A Minibinder Against the XisI Protein of Leptolyngbya

Our target was the XisI protein from Leptolyngbya, and the surface the binder covered was a patchwork of loops, strands and short helical stretches, mixing hydrophobic side chains with charged ones.

The target sequence was: MDATCQPNATLDLSPKKNDYRAIVIDVLNQFLHASKDEIETVPVFDTVHDRYQLLDLGWRGEDERVFLPIVHLDLINGKVWIQENRTDVDIARSLMQAGVERQDIVLGLHPPSFRQMGDYAIE

We started from this 92-residue helical minibinder: MEEEEEEEEEELEEKYERKIKRVLRKKGYPNPYLYFTMIMEPFKKGLRDKNDPEKIKQFKKNFEKLYEYVKRLGAPEELLELMKEMKEAVLR

The predicted pose of the binder on its target:
């Protein structure tokens, strides 16, 4: 009889990459709690290609359309790339507090030649 | 002794983190995270490296290059003035 037939979708013994995927989703979901006024923050999560984006959608006032990516994280080769962050939240710090190693974070929104000036990964 | 240096570095990091955030929020700057991390990451590294003459030479070149880049991006004068203070705090 079967004792361990298959990994469960929520099994916690998965590789580090699966842990980071869960952390990225969890960190980004924290932005979704507040829909203020006419602007909604909408998640666009592609878990097949590991692209995770938040969009502000709506209208400012009566006639200004808002359609704007405000956060974009990619999971590439075991590292979390911060490609865009228009919020004032330090997402790298949030990721580290949730368990992502500093050496597994890339500030992709900085020019490549400037990444070596700090302590996050270059790539 | 090493603990006292670590505490002084943390105080400087917290001081300038607060000052930069205040400047960026006061103007309602559209990309506060970009400027914050572009400035704070090299600053923190400079503080850790301040007793190494070769690394401090490289810090000075890097921070001056960063200053010009941030200025080209249209950073407010108050932020540019903070960067000058931060450079001096590391090189002191």

The binder's second helix ran across the site, from target Asp90 past Leu109 and His110 to Asp119, while its third helix lay against target Pro111, Phe114 and Met117. Every structure and binding change here came from computation, and none was measured. Substitutions were always in the binder, and each variant was built on and compared with the best design so far, the reference.

Variant 1. The sequence containing p.Glu17Leu was predicted to bind the target about as tightly as the reference. Binder Glu17, in the first helix, had formed a salt bridge with target Arg93, whereas leucine made no steady contact. That charge pair was apparently dispensable, and the starting design stayed.

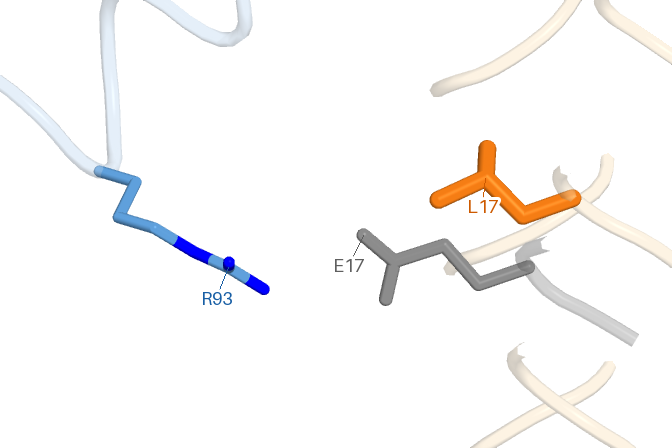
Here is p.Glu17Leu near target Arg93, with the old side chain in gray, the new one in orange and target residues in blue. The close-ups each come from a single predicted structure, whose polar contacts are dashed; some don't hold up in repeat predictions, and the text doesn't count them.

Variant 2. With p.Met38Leu, the binder was predicted to grip the target better, and it became the reference. Like methionine, this second-helix leucine packed against target His110 and hydrogen-bonded to it through the binder's backbone. Contact with target Phe114 disappeared, as did binder Asn31's hydrogen bond to target Arg86. The contacts did not explain the gain, though a less flexible hydrophobic side chain may have helped.

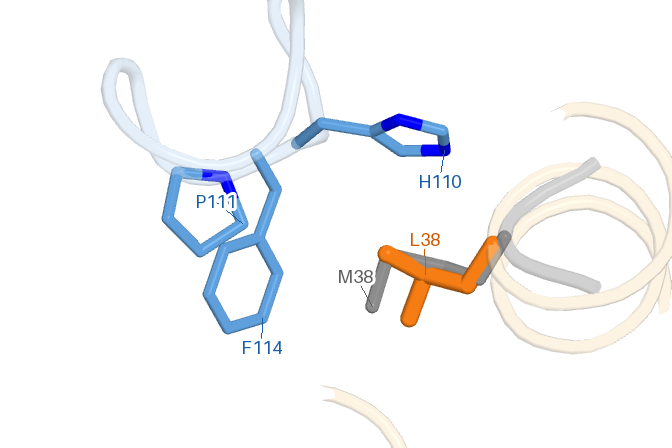
This view shows p.Met38Leu with target His110, Pro111 and Phe114.

Variant 3. Next came p.Pro42Thr with p.Lys65Tyr, and the result was a far looser predicted binder. Binder Pro42, in the second helix, had rested on target Met117, and Lys65, in the third, on target Phe114. The variant could not be placed on the target with confidence, so we had no new contacts to interpret and could blame neither substitution alone.

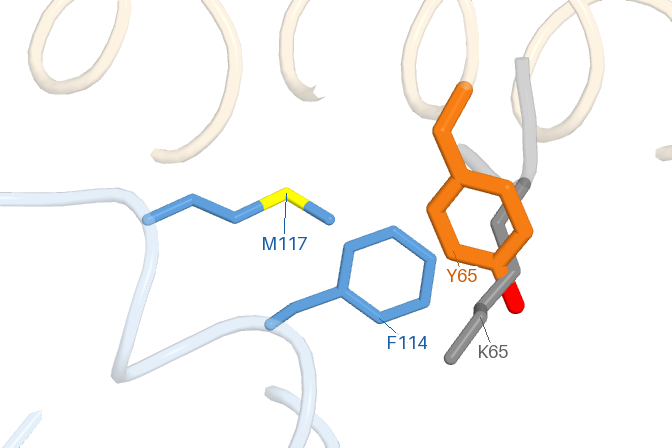
Here p.Lys65Tyr appears with target Phe114 and Met117.

Variant 4. The pair p.Leu34Glu and p.Thr37Val was evaluated, and the computed call was unfavorable. In the second helix, position 34 exchanged packing on target Leu109 for a backbone hydrogen bond to target His110. Valine touched His110 but lacked threonine's hydroxyl to bond with it. Binder Tyr33 and Leu38 also lost hydrogen bonds, although Asn31 regained one. A charge beside a hydrophobic patch, the missing hydroxyl, or both could have been responsible.

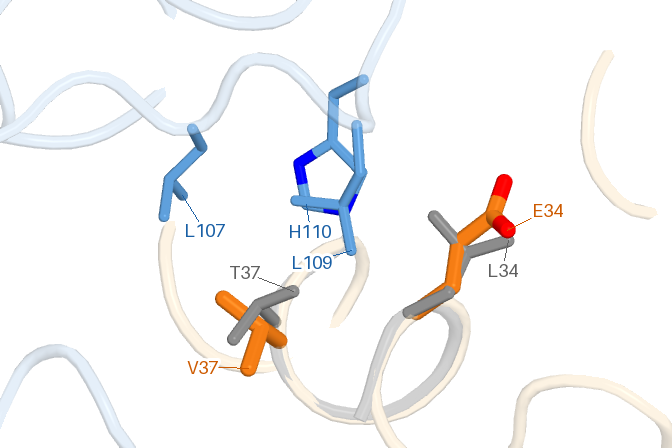
We see p.Leu34Glu and p.Thr37Val with target Leu107, Leu109 and His110.

Variant 5. With p.Tyr29Val and p.Lys55Ala, the prediction was that the binder may well bind more avidly, and both were carried forward. Neither position, one in a loop and one in the third helix, steadily touched the target before or after. Elsewhere, binder Asn31 recovered its hydrogen bond to target Arg86, and binder Lys45 gained one to the backbone of target Gln116. The benefit was presumably indirect.

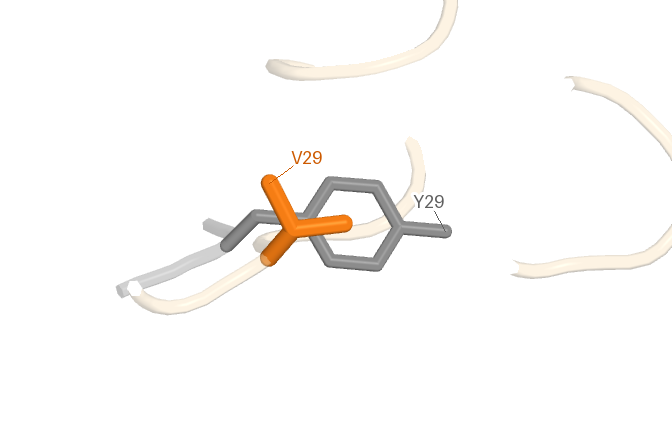
This is p.Tyr29Val, with no target residue close enough to draw.

Variant 6. The sequence containing p.Leu38Arg and p.Asn62Thr was predicted to bind far more loosely. Binder Leu38 had sat against target His110, and Asn62, in the third helix, against target Met117; now no reliable arrangement of the complex emerged. A long, charged arginine plausibly suited position 38 less than methionine or leucine had, but its effect was not isolated.

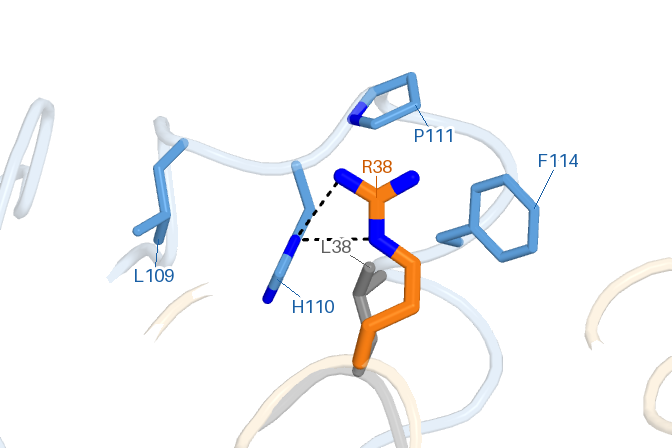
Here is p.Leu38Arg among target Leu109, His110, Pro111 and Phe114.

Variant 7. With p.Leu34Ile and p.Leu66Tyr, the modelled grip was about the same, and the reference stood. Isoleucine preserved the hydrophobic contact with target Leu109. In the third helix, tyrosine kept target Phe114 and also reached target Met117, as did binder Lys65. The broader contact brought no net gain.

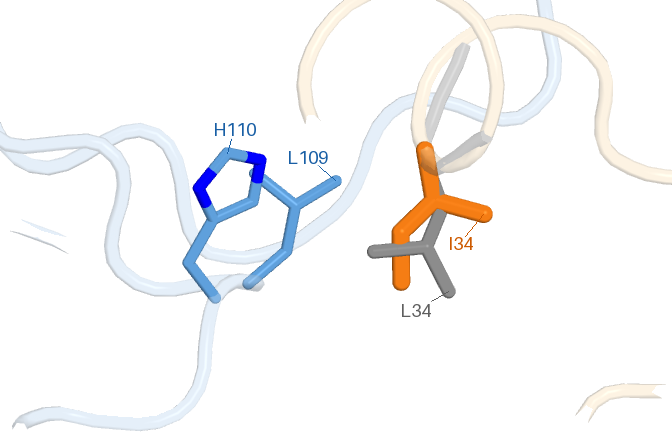
This view shows p.Leu34Ile beside target Leu109 and His110.

Variant 8. We then evaluated p.Lys45Val, which gave as tight a predicted binder as the reference and was not retained. Late in the second helix, valine still lay against target Gly118 but gave up lysine's hydrogen bond to the backbone of target Gln116. That bond seemed to be worth little by itself.

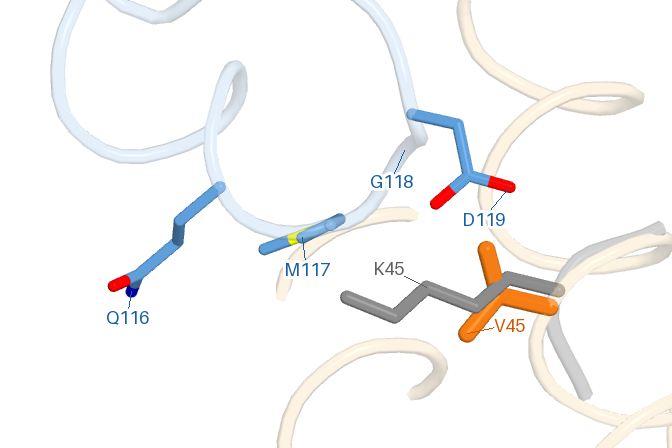
Here p.Lys45Val appears with target Gln116, Met117, Gly118 and Asp119.

Variant 9. For p.Asn31Tyr with p.Glu41Lys, the computed call was strongly unfavorable. Tyrosine, in the loop before the second helix, kept the hydrogen bond to target Arg86 and added packing. Position 41, within that helix, left target Tyr120 for a salt bridge with target Asp119. Meanwhile binder Leu38 and Lys45 lost hydrogen bonds, and Pro42 lost target Met117. The new charge pair may have come at the cost of the helix's seating.

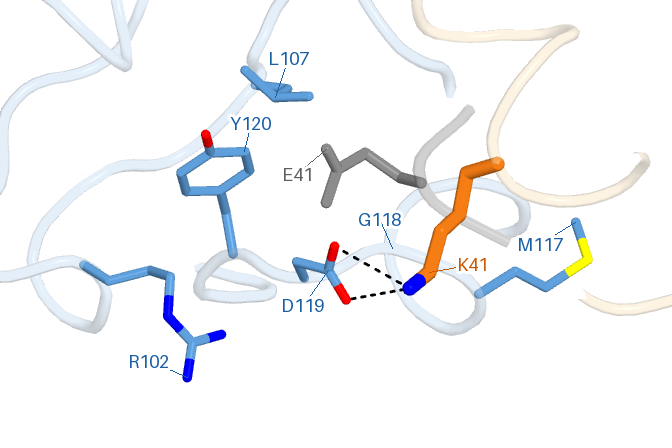
We see p.Glu41Lys with target residues including Arg102, Asp119 and Tyr120.

Variant 10. With p.Tyr69Arg, the binder was expected to bind much less avidly. Arginine, in the third helix, still touched target Pro111 and Phe114, but binder Leu34 lost target Leu109, and Lys45 traded its bond to target Gln116 for a salt bridge with Asp119. Since this substitution stood alone, we could infer that the proline and phenylalanine preferred a flat aromatic ring to a flexible, charged chain.

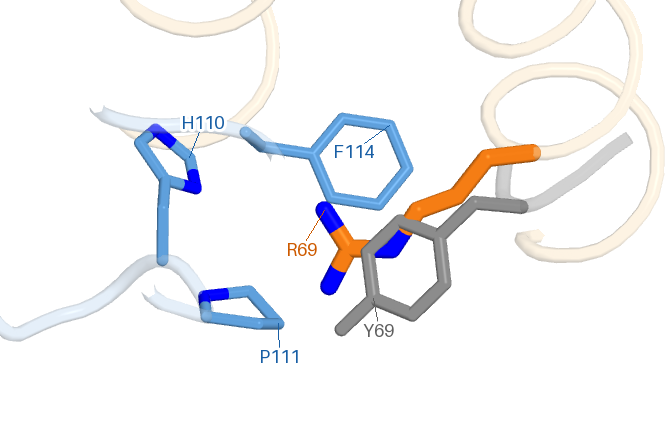
This is p.Tyr69Arg with target His110, Pro111 and Phe114.

Variant 11. The sequence containing p.Glu17Pro and p.Glu41Tyr bound far more loosely in the prediction. Binder Glu17 had only grazed target Arg93, and proline made no lasting contact. Tyrosine extended position 41's packing from target Tyr120 to Leu107 and Gly118 and hydrogen-bonded to Tyr120, while binder Lys45 lost its hold on target Gln116 and Gly118. Proline may have disturbed the first helix, or the bulky ring may have displaced its neighbor.

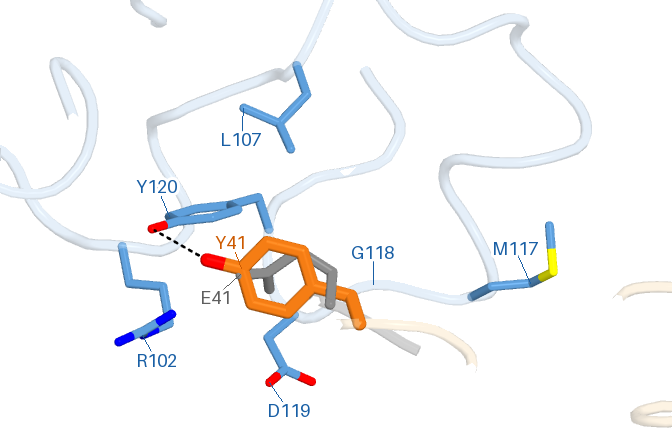
Here is p.Glu41Tyr with target residues including Leu107, Gly118 and Tyr120.

Variant 12. With p.Pro42Val, the binder was predicted to grip worse. Valine kept the contact with target Met117, yet binder Thr37 and Leu38 lost their hydrogen bonds to target His110, which Leu34 engaged instead, and Lys45 lost its bond to target Gln116. Perhaps proline shaped the second helix to fit this surface, which would also agree with the predicted loss in the threonine-containing variant.

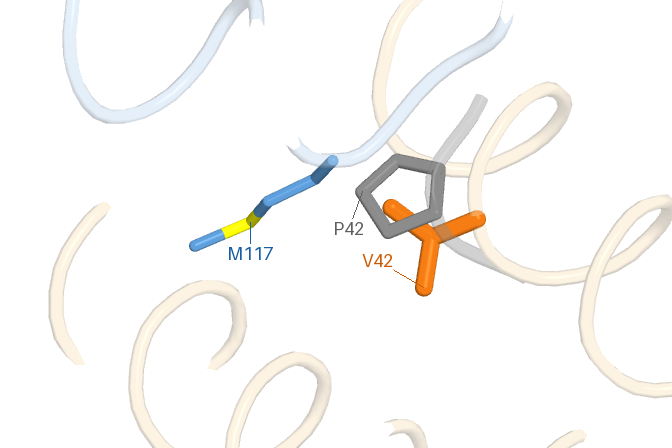
This view shows p.Pro42Val beside target Met117.

Variant 13. Next were p.Phe36Tyr and p.Leu66Val, which yielded a tighter predicted binder and a new reference. In the second helix, phenylalanine had merely brushed target Asp90, whereas tyrosine, with its hydroxyl, hydrogen-bonded to it. Val66 touched both target Phe114 and Met117. Binder Glu41 gained a bond to the backbone of target Asp119, Leu38 regained Phe114, and Lys65 replaced Pro42 against Met117. The added hydrogen bonds offered a plausible explanation, but the two substitutions could not be separated.

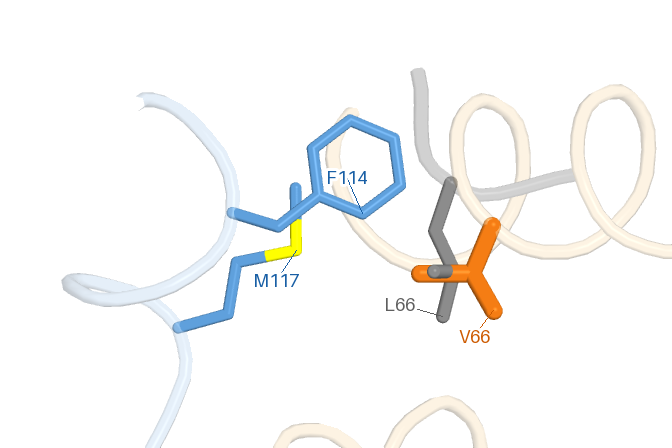
Here p.Leu66Val appears with target Phe114 and Met117.

Variant 14. When p.Asn31Arg was evaluated, the computed call was neutral, leaving the reference in place. This loop residue swapped its hydrogen bond to target Arg86 for a salt bridge with target Glu84, while bringing a positive charge near Arg86. Attraction and repulsion may have cancelled.

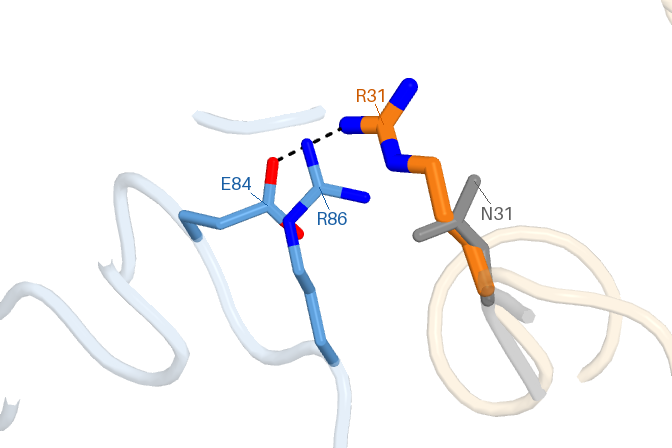
We see p.Asn31Arg with target Glu84 and Arg86.

Variant 15. With p.Tyr35Phe and p.Asp49Gly, the prediction was that the binder may well bind just as before. Both positions lay in the second helix without steady target contact in either form, so removing a hydroxyl and a charge presumably mattered little. Neither was kept.

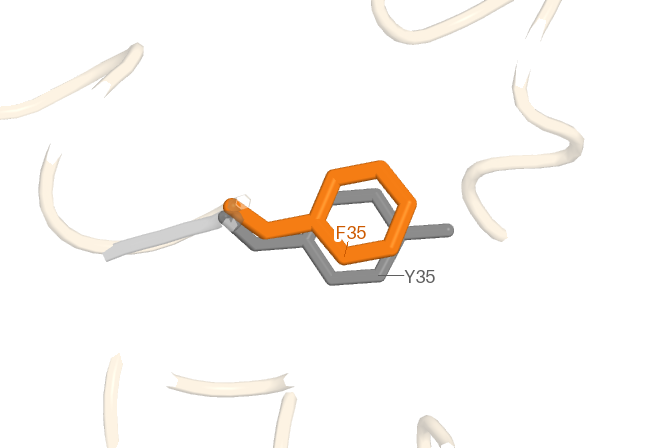
This is p.Tyr35Phe, with no target residue near enough to show.

Variant 16. The sequence combining p.Asn31Arg and p.Lys45Val bound with essentially unchanged predicted tightness. Arginine again paired with target Glu84 and lay near the like charge of Arg86, now packing against it too. Valine touched target Gly118 in place of lysine's bond to Gln116. Two individually neutral substitutions stayed neutral together, and the reference remained.

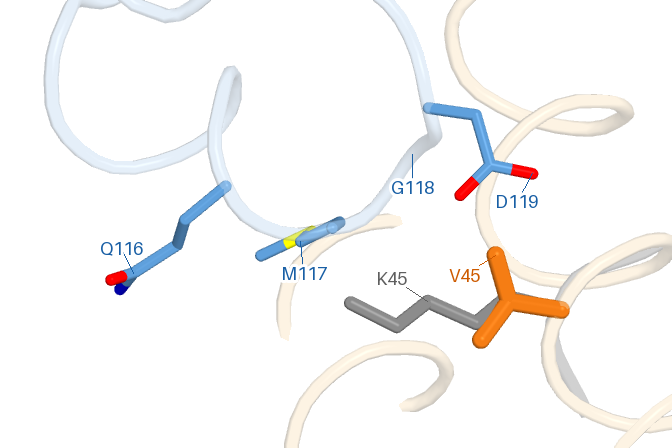
Here is p.Lys45Val with target Gln116, Met117, Gly118 and Asp119.

The best design was therefore variant 13, carrying p.Tyr29Val, p.Phe36Tyr, p.Met38Leu, p.Lys55Ala and p.Leu66Val. It had a confidently modelled interface and was predicted to bind far better than the start.

Its sequence was: MEEEEEEEEEELEEKYERKIKRVLRKKGVPNPYLYYTLIMEPFKKGLRDKNDPEAIKQFKKNFEKVYEYVKRLGAPEELLELMKEMKEAVLR

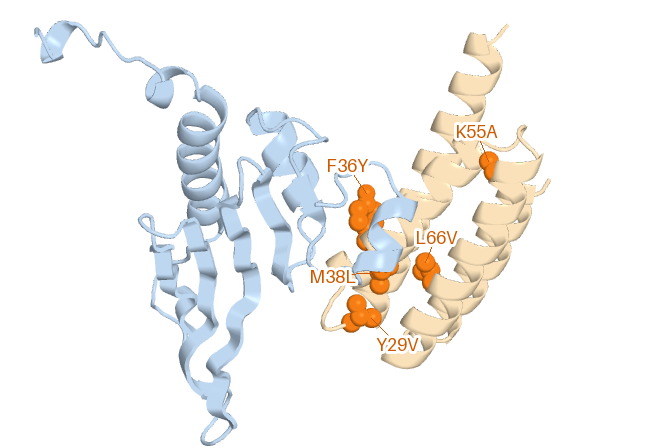
The final complex shows the target in pale blue, the binder in pale orange and the side chains that differ from the start as orange spheres.

So what did this target want? The predictions favored a second helix with Tyr33 and a hydrophobic residue at 34 against target Leu109, and with leucine at 38 and a hydrogen-bonding threonine at 37 against target His110. Tyr36 reaching target Asp90, Glu41 beside target Tyr120 and proline at 42 completed that face. On the third helix, they favored aromatic Tyr69 against target Pro111 and Phe114, and an uncharged residue such as valine at 66 against Phe114 and Met117. The clearest evidence concerned binder positions 38, 42 and 69, each changed alone; support for 34, 36, 37, 41 and 66 came from pairs, and Tyr33 was never varied.

Binder positions 17, 31 and 45 tolerated some change without predicted gain. The predictions argued against arginine at 69 and valine at 42 and, more tentatively, against charges at 34 or 38, lysine or tyrosine at 41, and proline at 17. Above all, they favored keeping the second helix's hydrogen bonds to target His110 over adding contacts at their expense.